Our target is a VOC domain-containing protein from an unclassified Planctomycetota bacterium, and the sequence may be just one domain of it. The site is built mostly from strands, with adjoining loops and a short helical stretch, and it mixes charged and hydrophobic side chains.

Here is the target: MARFHHVGVPSKVRRDGETYLEGGKVHITDPGRHPYGFEYLRFERGSPLPKELQTMPHVAFMVESVEAALEGEKVVLPPLDATPELRVAFIMKDGVLIEVMQRR

And here is the antibody Fv we start from: VH: QVQLQQSGPELVRPGVSVKISCKGSGYTFTDYYMHWVKQSHAKSLEWIGVFEPENGKTNYNQKFKGRATMTVDKSSSTAYMELARLTSEDSAIYYCARDPGPSRLGHRMYYWGQGTSVTVSS VL: DIVLTQSPASLAVSLGQRATISCRASESLSYIFSSFMNWFQQKPGQPPKLLISAASSLESGVPARFIGSGSGTDFSLNIHPVEEDDTAMYFCQQTVSRPFTFGGGTKLEIK

Numbering runs sequentially along each chain. Antibody residues carry VH or VL, and residues without a prefix belong to the target. Every structure and effect you will hear about comes from a computed model of the interface, and none has been confirmed by experiment.

Trial 1 makes three mutations, VL Y31Q, VL S57N and VL V96L. The tyrosine rests against T83 and P84, the valine also meets P84, and the serine lies on T19 while hydrogen bonding to the backbone of Y20. Together they are expected to hurt badly. The model cannot place the antibody reliably, so we have no new contacts to read and cannot single out a cause.

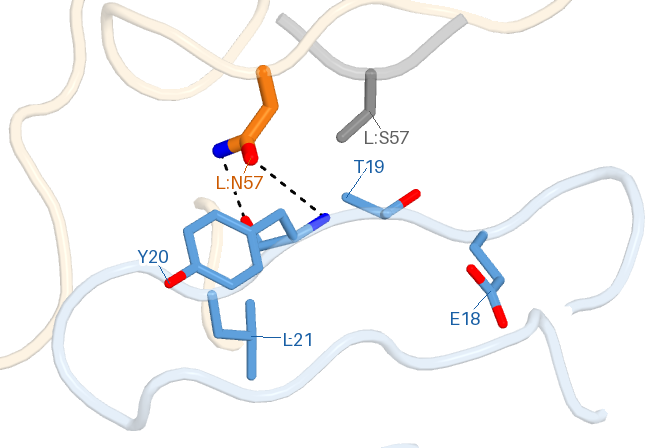
VL S57N beside E18, T19, Y20 and L21, with the old side chain in gray, the new one in orange and the target's residues in blue. Only one of the repeated predictions is pictured each time, with dashes for its possible hydrogen bonds; some don't hold up in repeat predictions, and the text doesn't count them.

Trial 2 combines VH R108N, VH Y110I and VL S57K. The arginine forms a salt bridge with D30, the tyrosine grazes R33, and the serine sits at T19 and Y20. The result is a large predicted loss, again without a trustworthy pose. Asparagine cannot supply the charge that pairs with D30, and lysine may be too long for the serine's spot, but either explanation is conjecture.

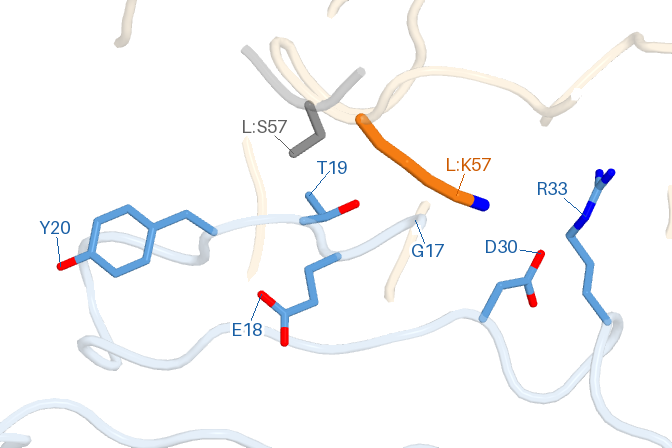
VL S57K with G17, E18, T19, Y20, D30 and R33.

Trial 3 changes only the arginine paired with D30, through VH R108H. This is predicted to be deleterious. Histidine still hydrogen bonds to D30, but the salt bridge is gone. Elsewhere, VL S60 gains a hydrogen bond to D16 and VL F33 loses touch with L21. The likely lesson is that a short, mostly uncharged ring serves this aspartate less well than a long, positive side chain.

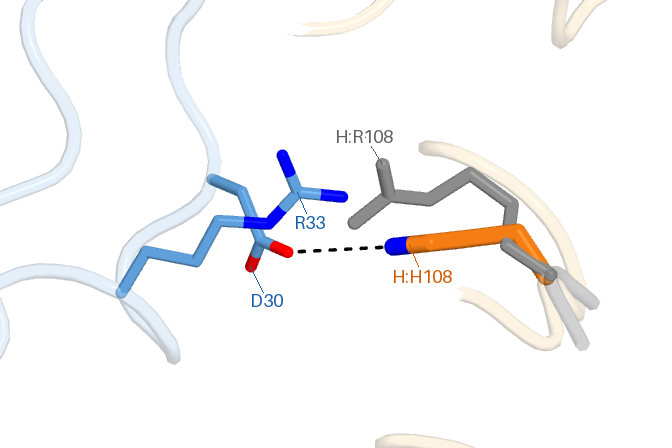
VH R108H with D30 and R33.

In trial 4, VL V96Y replaces the valine that lies against P84. The mutation is expected to hurt. Tyrosine still meets P84 and finds no new partner, while VH H107 stops packing against E85. Perhaps the larger ring disturbs the fit around this target loop.

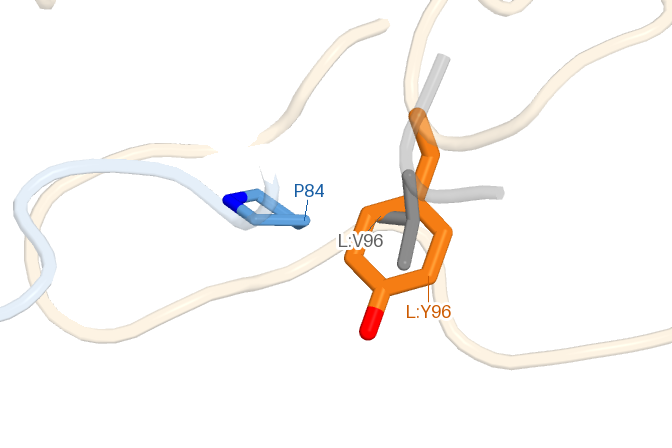
VL V96Y next to P84.

Trial 5 brings together VL F36I, VL S57A and VL R98N. The phenylalanine covers T83 and P84, the serine contacts T19 and Y20, and the arginine forms a salt bridge with E85. The set is predicted to be severely damaging, and no dependable pose emerges. An aromatic ring, a hydroxyl and a charge all disappear at once, so we cannot apportion the loss.

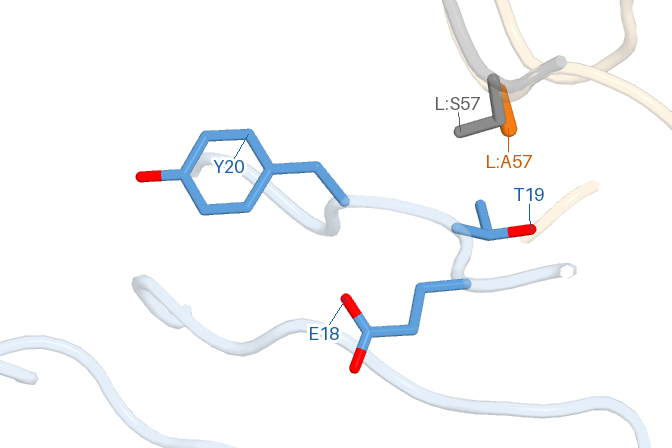
VL S57A near E18, T19 and Y20, with the variant laid onto the earlier design's pose.

Trial 6 tries VH E52D, VH E54D and VL Y31I. The glutamates form salt bridges with R103 and R3, respectively, and the tyrosine leans on T83 and P84. Here we get a large predicted loss, with the antibody's placement uncertain. Aspartate keeps the charge but is one carbon shorter, so reach may be the problem, though the missing tyrosine ring could matter just as much.

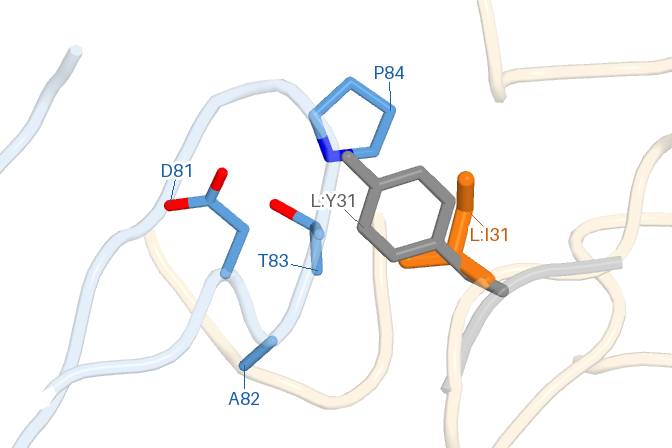
VL Y31I with D81, A82, T83 and P84.

Trial 7 is VL I32M, at an isoleucine that touches L80. It is predicted to be neutral. Methionine keeps that contact, suggesting that either hydrophobic side chain will do. Meanwhile, VL S57 switches its hydrogen bond from the Y20 backbone to T19, and VL F36 and VL V96 slip off P84, all at no evident net cost. The starting antibody remains the best design so far.

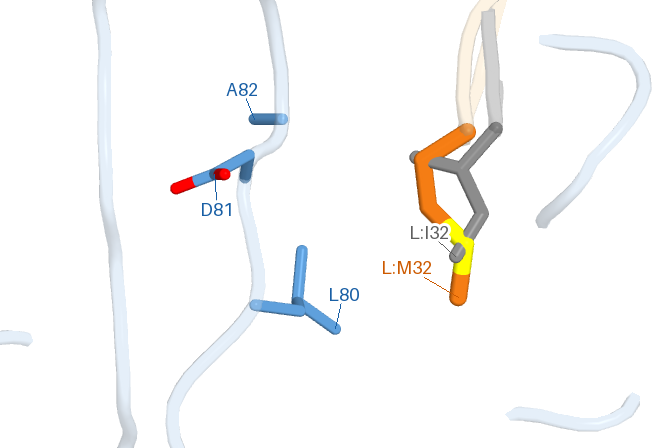
VL I32M with L80, D81 and A82.

Trial 8 makes VH Y32F, VL Y31G and VL F33I. VH Y32 only brushes G32, and VL Y31 lies on T83 and P84. VL F33 reaches widely, touching L21, G23, G24, L49, L80 and A82, while its backbone hydrogen bonds to those of E22 and G23. The combination is predicted to be deleterious.

Neither VH F32 nor VL G31 holds a steady contact. VL I33 keeps the backbone bonds but packs only against L21 and A82, and VL I32 and VL V96 lose L80 and P84. Reduced hydrophobic coverage is a plausible reason, although no single mutation is isolated.

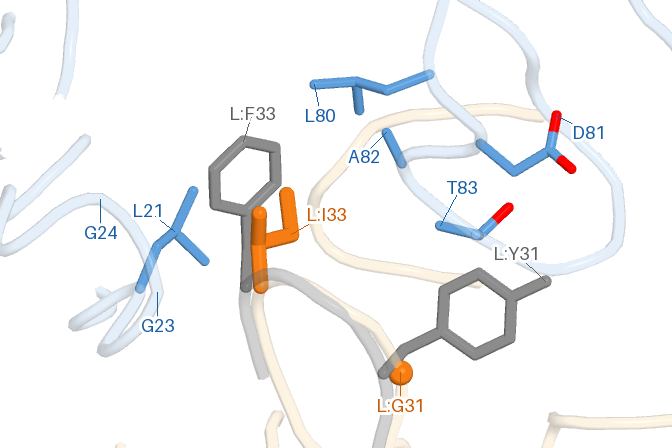
VL F33I and VL Y31G with L21, G23, G24, L80, D81, A82 and T83.

Trial 9 involves charge at every site: VH E52I, VH Y110R and VL R98D. Beforehand, the glutamate pairs with R103, the tyrosine skims R33, and the arginine pairs with E85. These mutations are expected to hurt. Isoleucine hardly reaches R103, and aspartate makes no lasting contact. The new arginine does form a salt bridge with D30, but it also sits close to the positive R33. Repulsion there, together with the lost pairings, may outweigh the new one.

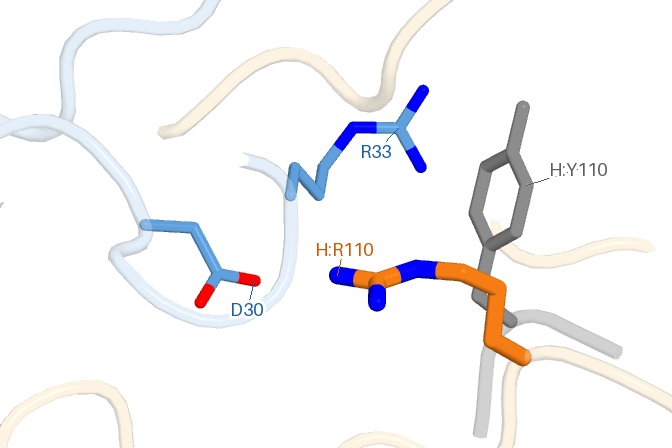
VH Y110R with D30 and R33.

In trial 10, VH H107N replaces a histidine that both hydrogen bonds to E85 and packs against it. The mutation is predicted to be tolerated, with essentially no change. Asparagine makes only glancing contact with E85, so the histidine's interactions apparently add little on balance.

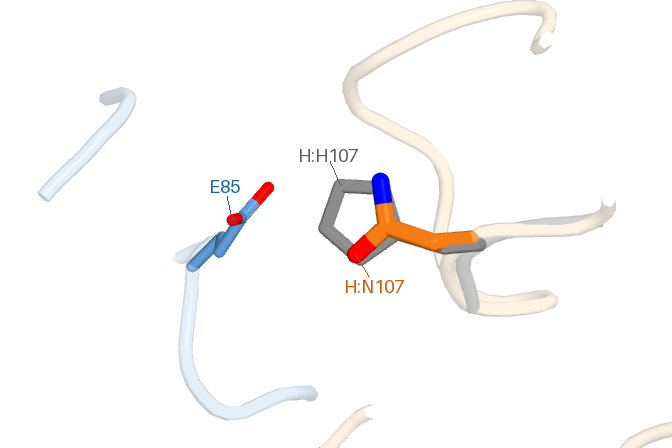
VH H107N beside E85.

Trial 11 takes VL R98N by itself, at the arginine that forms the salt bridge with E85. It is predicted to be neutral. Asparagine has no steady partner, so this bridge seems dispensable, perhaps because water competes well for the charges. Looking back, this mutation alone is unlikely to explain trial 5.

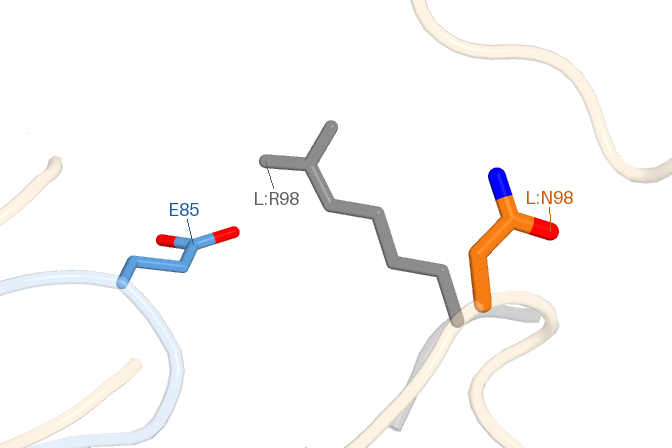
VL R98N beside E85.

Trial 12 combines VL F36L, VL V96I and VL R98Q. The phenylalanine touches T83 and P84, the valine P84, and the arginine E85. The outcome is a predicted loss. Leucine retains only T83, isoleucine stays on P84, and glutamine scarcely meets E85. VH P102 picks up E85, while VH L105 lets go of I28. Since the E85 bridge appears expendable, suspicion falls more on the reshaped hydrophobic side chains.

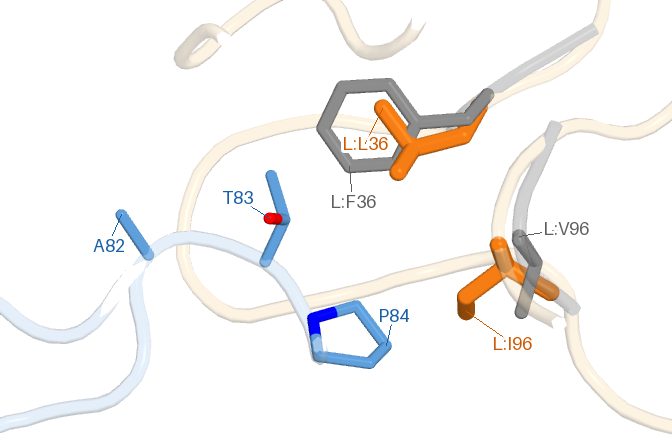
VL F36L and VL V96I with A82, T83 and P84.

Trial 13 is VH G101Y, at a glycine in CDR-H3 that has no stable contact with the target. This is predicted to be beneficial, and it is carried forward into the best design so far. Yet the tyrosine makes no steady contact either, so the contacts do not explain the gain. One possibility is that replacing a flexible glycine helps the loop hold its shape.

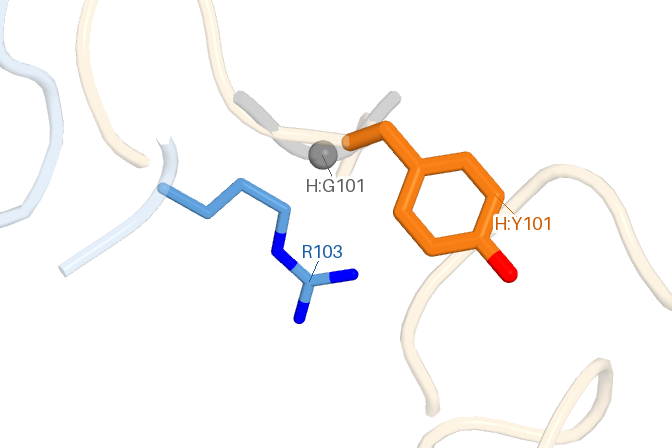
VH G101Y near the target's R103.

Trial 14 makes VH R104N. This arginine forms salt bridges with E39 and E99, hydrogen bonds to H6, and lies against L21 and I28. The mutation is predicted to be neutral, and it is not kept. Asparagine offers just a hydrogen bond to E99, while VH Y110 settles against R33 and the backbone of VL G61 bonds to D16. Those additions may compensate, or the cost of stripping water from the arginine may offset much of its benefit.

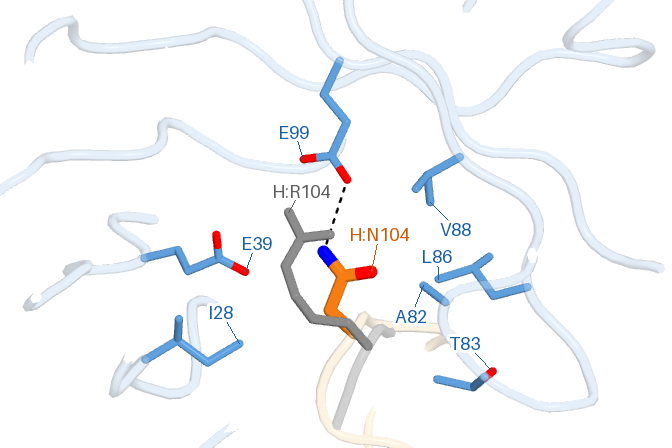
VH R104N with I28, E39, A82, T83, L86, V88 and E99.

Trial 15 applies VH E52Y, VH S103R and VH R104I. The glutamate pairs with the target's R103, the serine lightly touches H5, T83 and L86, and the arginine reaches H6, L21, I28, E39 and E99. The trio is predicted to be damaging.

Tyrosine lies against R103 without a salt bridge, the new arginine pairs with D30, and isoleucine meets only A82. VH L105 loses D30, and VH H107 no longer packs against E85. Giving up the glutamate's charge, or leaving E39 and E99 without a polar partner at VH 104, could account for the loss.

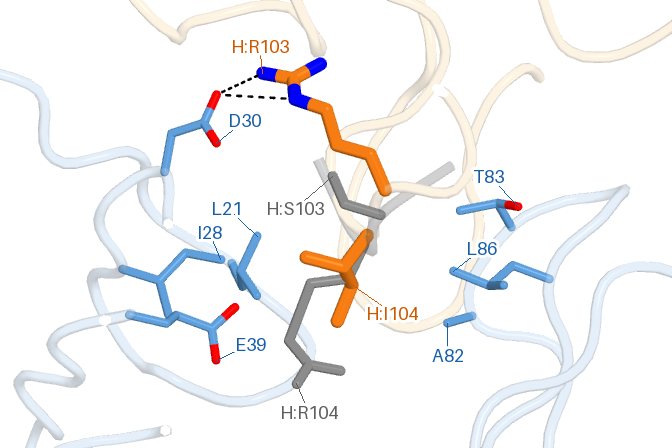
VH R104I and VH S103R with L21, I28, D30, E39, A82, T83 and L86.

Trial 16 introduces VH L105T, VL Y31V and VL S53T. The leucine contacts T19, I28 and D30, the tyrosine now spans D81, T83 and P84, and the framework serine has no steady partner. Together they are expected to help, and all three enter the best design so far.

VH T105 keeps T19 and I28, VL V31 keeps T83 and P84, and VL T53 just reaches T19. VH Y101 now hydrogen bonds to T83 and packs against E85, which VH H107 no longer does, and VH E54 gains a salt bridge with R103. The smaller side chains may let the loops settle differently, but the credit belongs to the set.

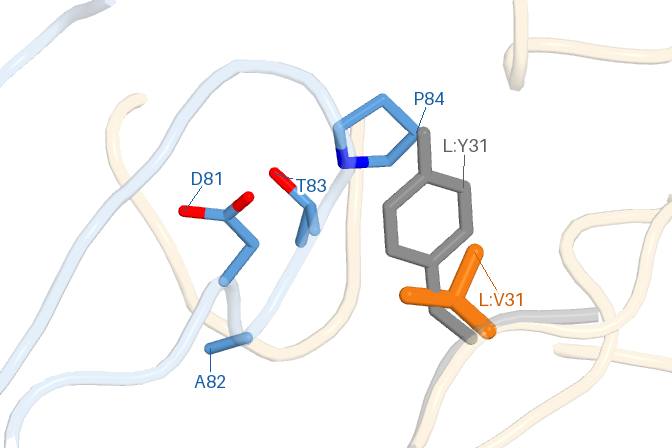
VL Y31V with D81, A82, T83 and P84.

Trial 17 is VH T105P, changing the threonine that rests on T19 and I28. It brings a predicted loss. Proline holds on to T19 alone, and VL V31, VL I32 and VL F33 lose T83, L80 and L21, respectively. Unlike leucine or threonine, proline locks the backbone and lacks an amide hydrogen, so it may distort CDR-H3 and shift the neighboring VL loop.

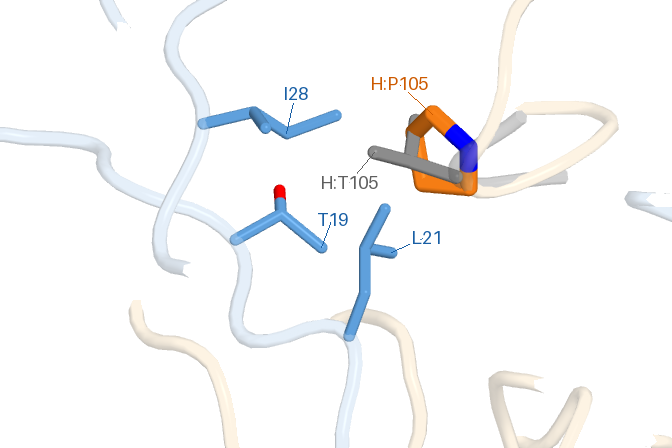
VH T105P with T19, L21 and I28.

Trial 18 combines VH P102M, VL S30Y and VL V31Y, which restores the original tyrosine. The proline contacts M62, L86 and R103 and hydrogen bonds through its backbone to H5. The serine has no lasting contact, and the valine touches T83 and P84. This set is predicted to be advantageous and is kept.

Methionine retains the proline's contacts and extends to the target's M101 and Q102. VL Y30 meets E22, and VL Y31 covers D81 through P84. VH Y101 trades T83 and E85 for M62 and a backbone bond to H5. VH Y32 bonds to the backbone of G32, while VH E54 loses R103. Broader packing probably drives the gain, though we cannot divide it among the mutations.

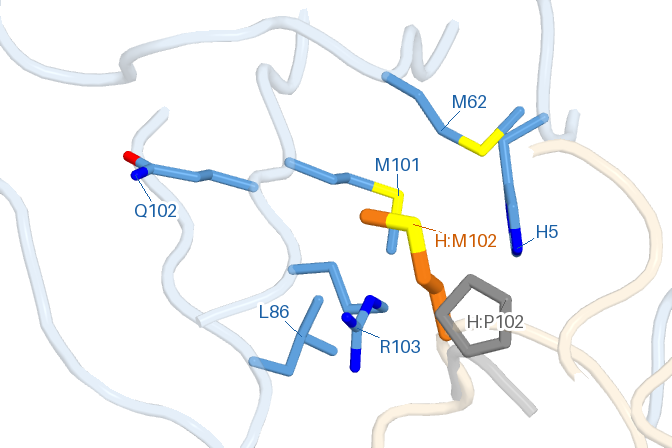
VH P102M with the target's H5, M62, L86, M101, Q102 and R103.

That gives us the overall best design, with a confidently modelled interface and a large predicted gain over the start. It carries VH G101Y, VH P102M, VH L105T, VL S30Y and VL S53T.

Its sequence is: VH: QVQLQQSGPELVRPGVSVKISCKGSGYTFTDYYMHWVKQSHAKSLEWIGVFEPENGKTNYNQKFKGRATMTVDKSSSTAYMELARLTSEDSAIYYCARDPYMSRTGHRMYYWGQGTSVTVSS VL: DIVLTQSPASLAVSLGQRATISCRASESLYYIFSSFMNWFQQKPGQPPKLLITAASSLESGVPARFIGSGSGTDFSLNIHPVEEDDTAMYFCQQTVSRPFTFGGGTKLEIK

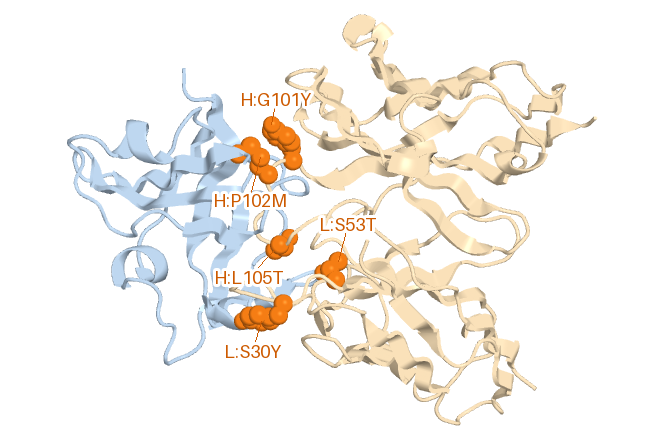
The whole final complex, with the target in pale blue, the binder in pale orange and the side chains that differ from the start as orange spheres.

So what does this target want from a binder? In CDR-H3, the predictions favor tyrosine over glycine at VH 101 and arginine at VH 108 to pair with D30, and single mutations support both. As parts of successful combinations, they also favor a long hydrophobic side chain at VH 102, reaching across M62, L86 and M101, and threonine at VH 105, against T19 and I28.

On the VL side, they favor aromatic rings at VL 30, 31, 33 and 36, covering E22 to G24 and L80 to P84, although valine at VL 31 also appears in a predicted gain. A compact valine suits VL 96. Glutamates at VH 52 and VH 54, facing R103 and R3, and serine at VL 57 look worth keeping, but they are only ever changed alongside other residues.

There is predicted room for methionine at VL 32 and for asparagine at VH 104, VH 107 or VL 98, each taken singly, so even an impressive salt bridge can be expendable. The predictions argue against proline at VH 105, histidine at VH 108, a bulky ring at VL 96 and, more tentatively, extra positive charge beside R33.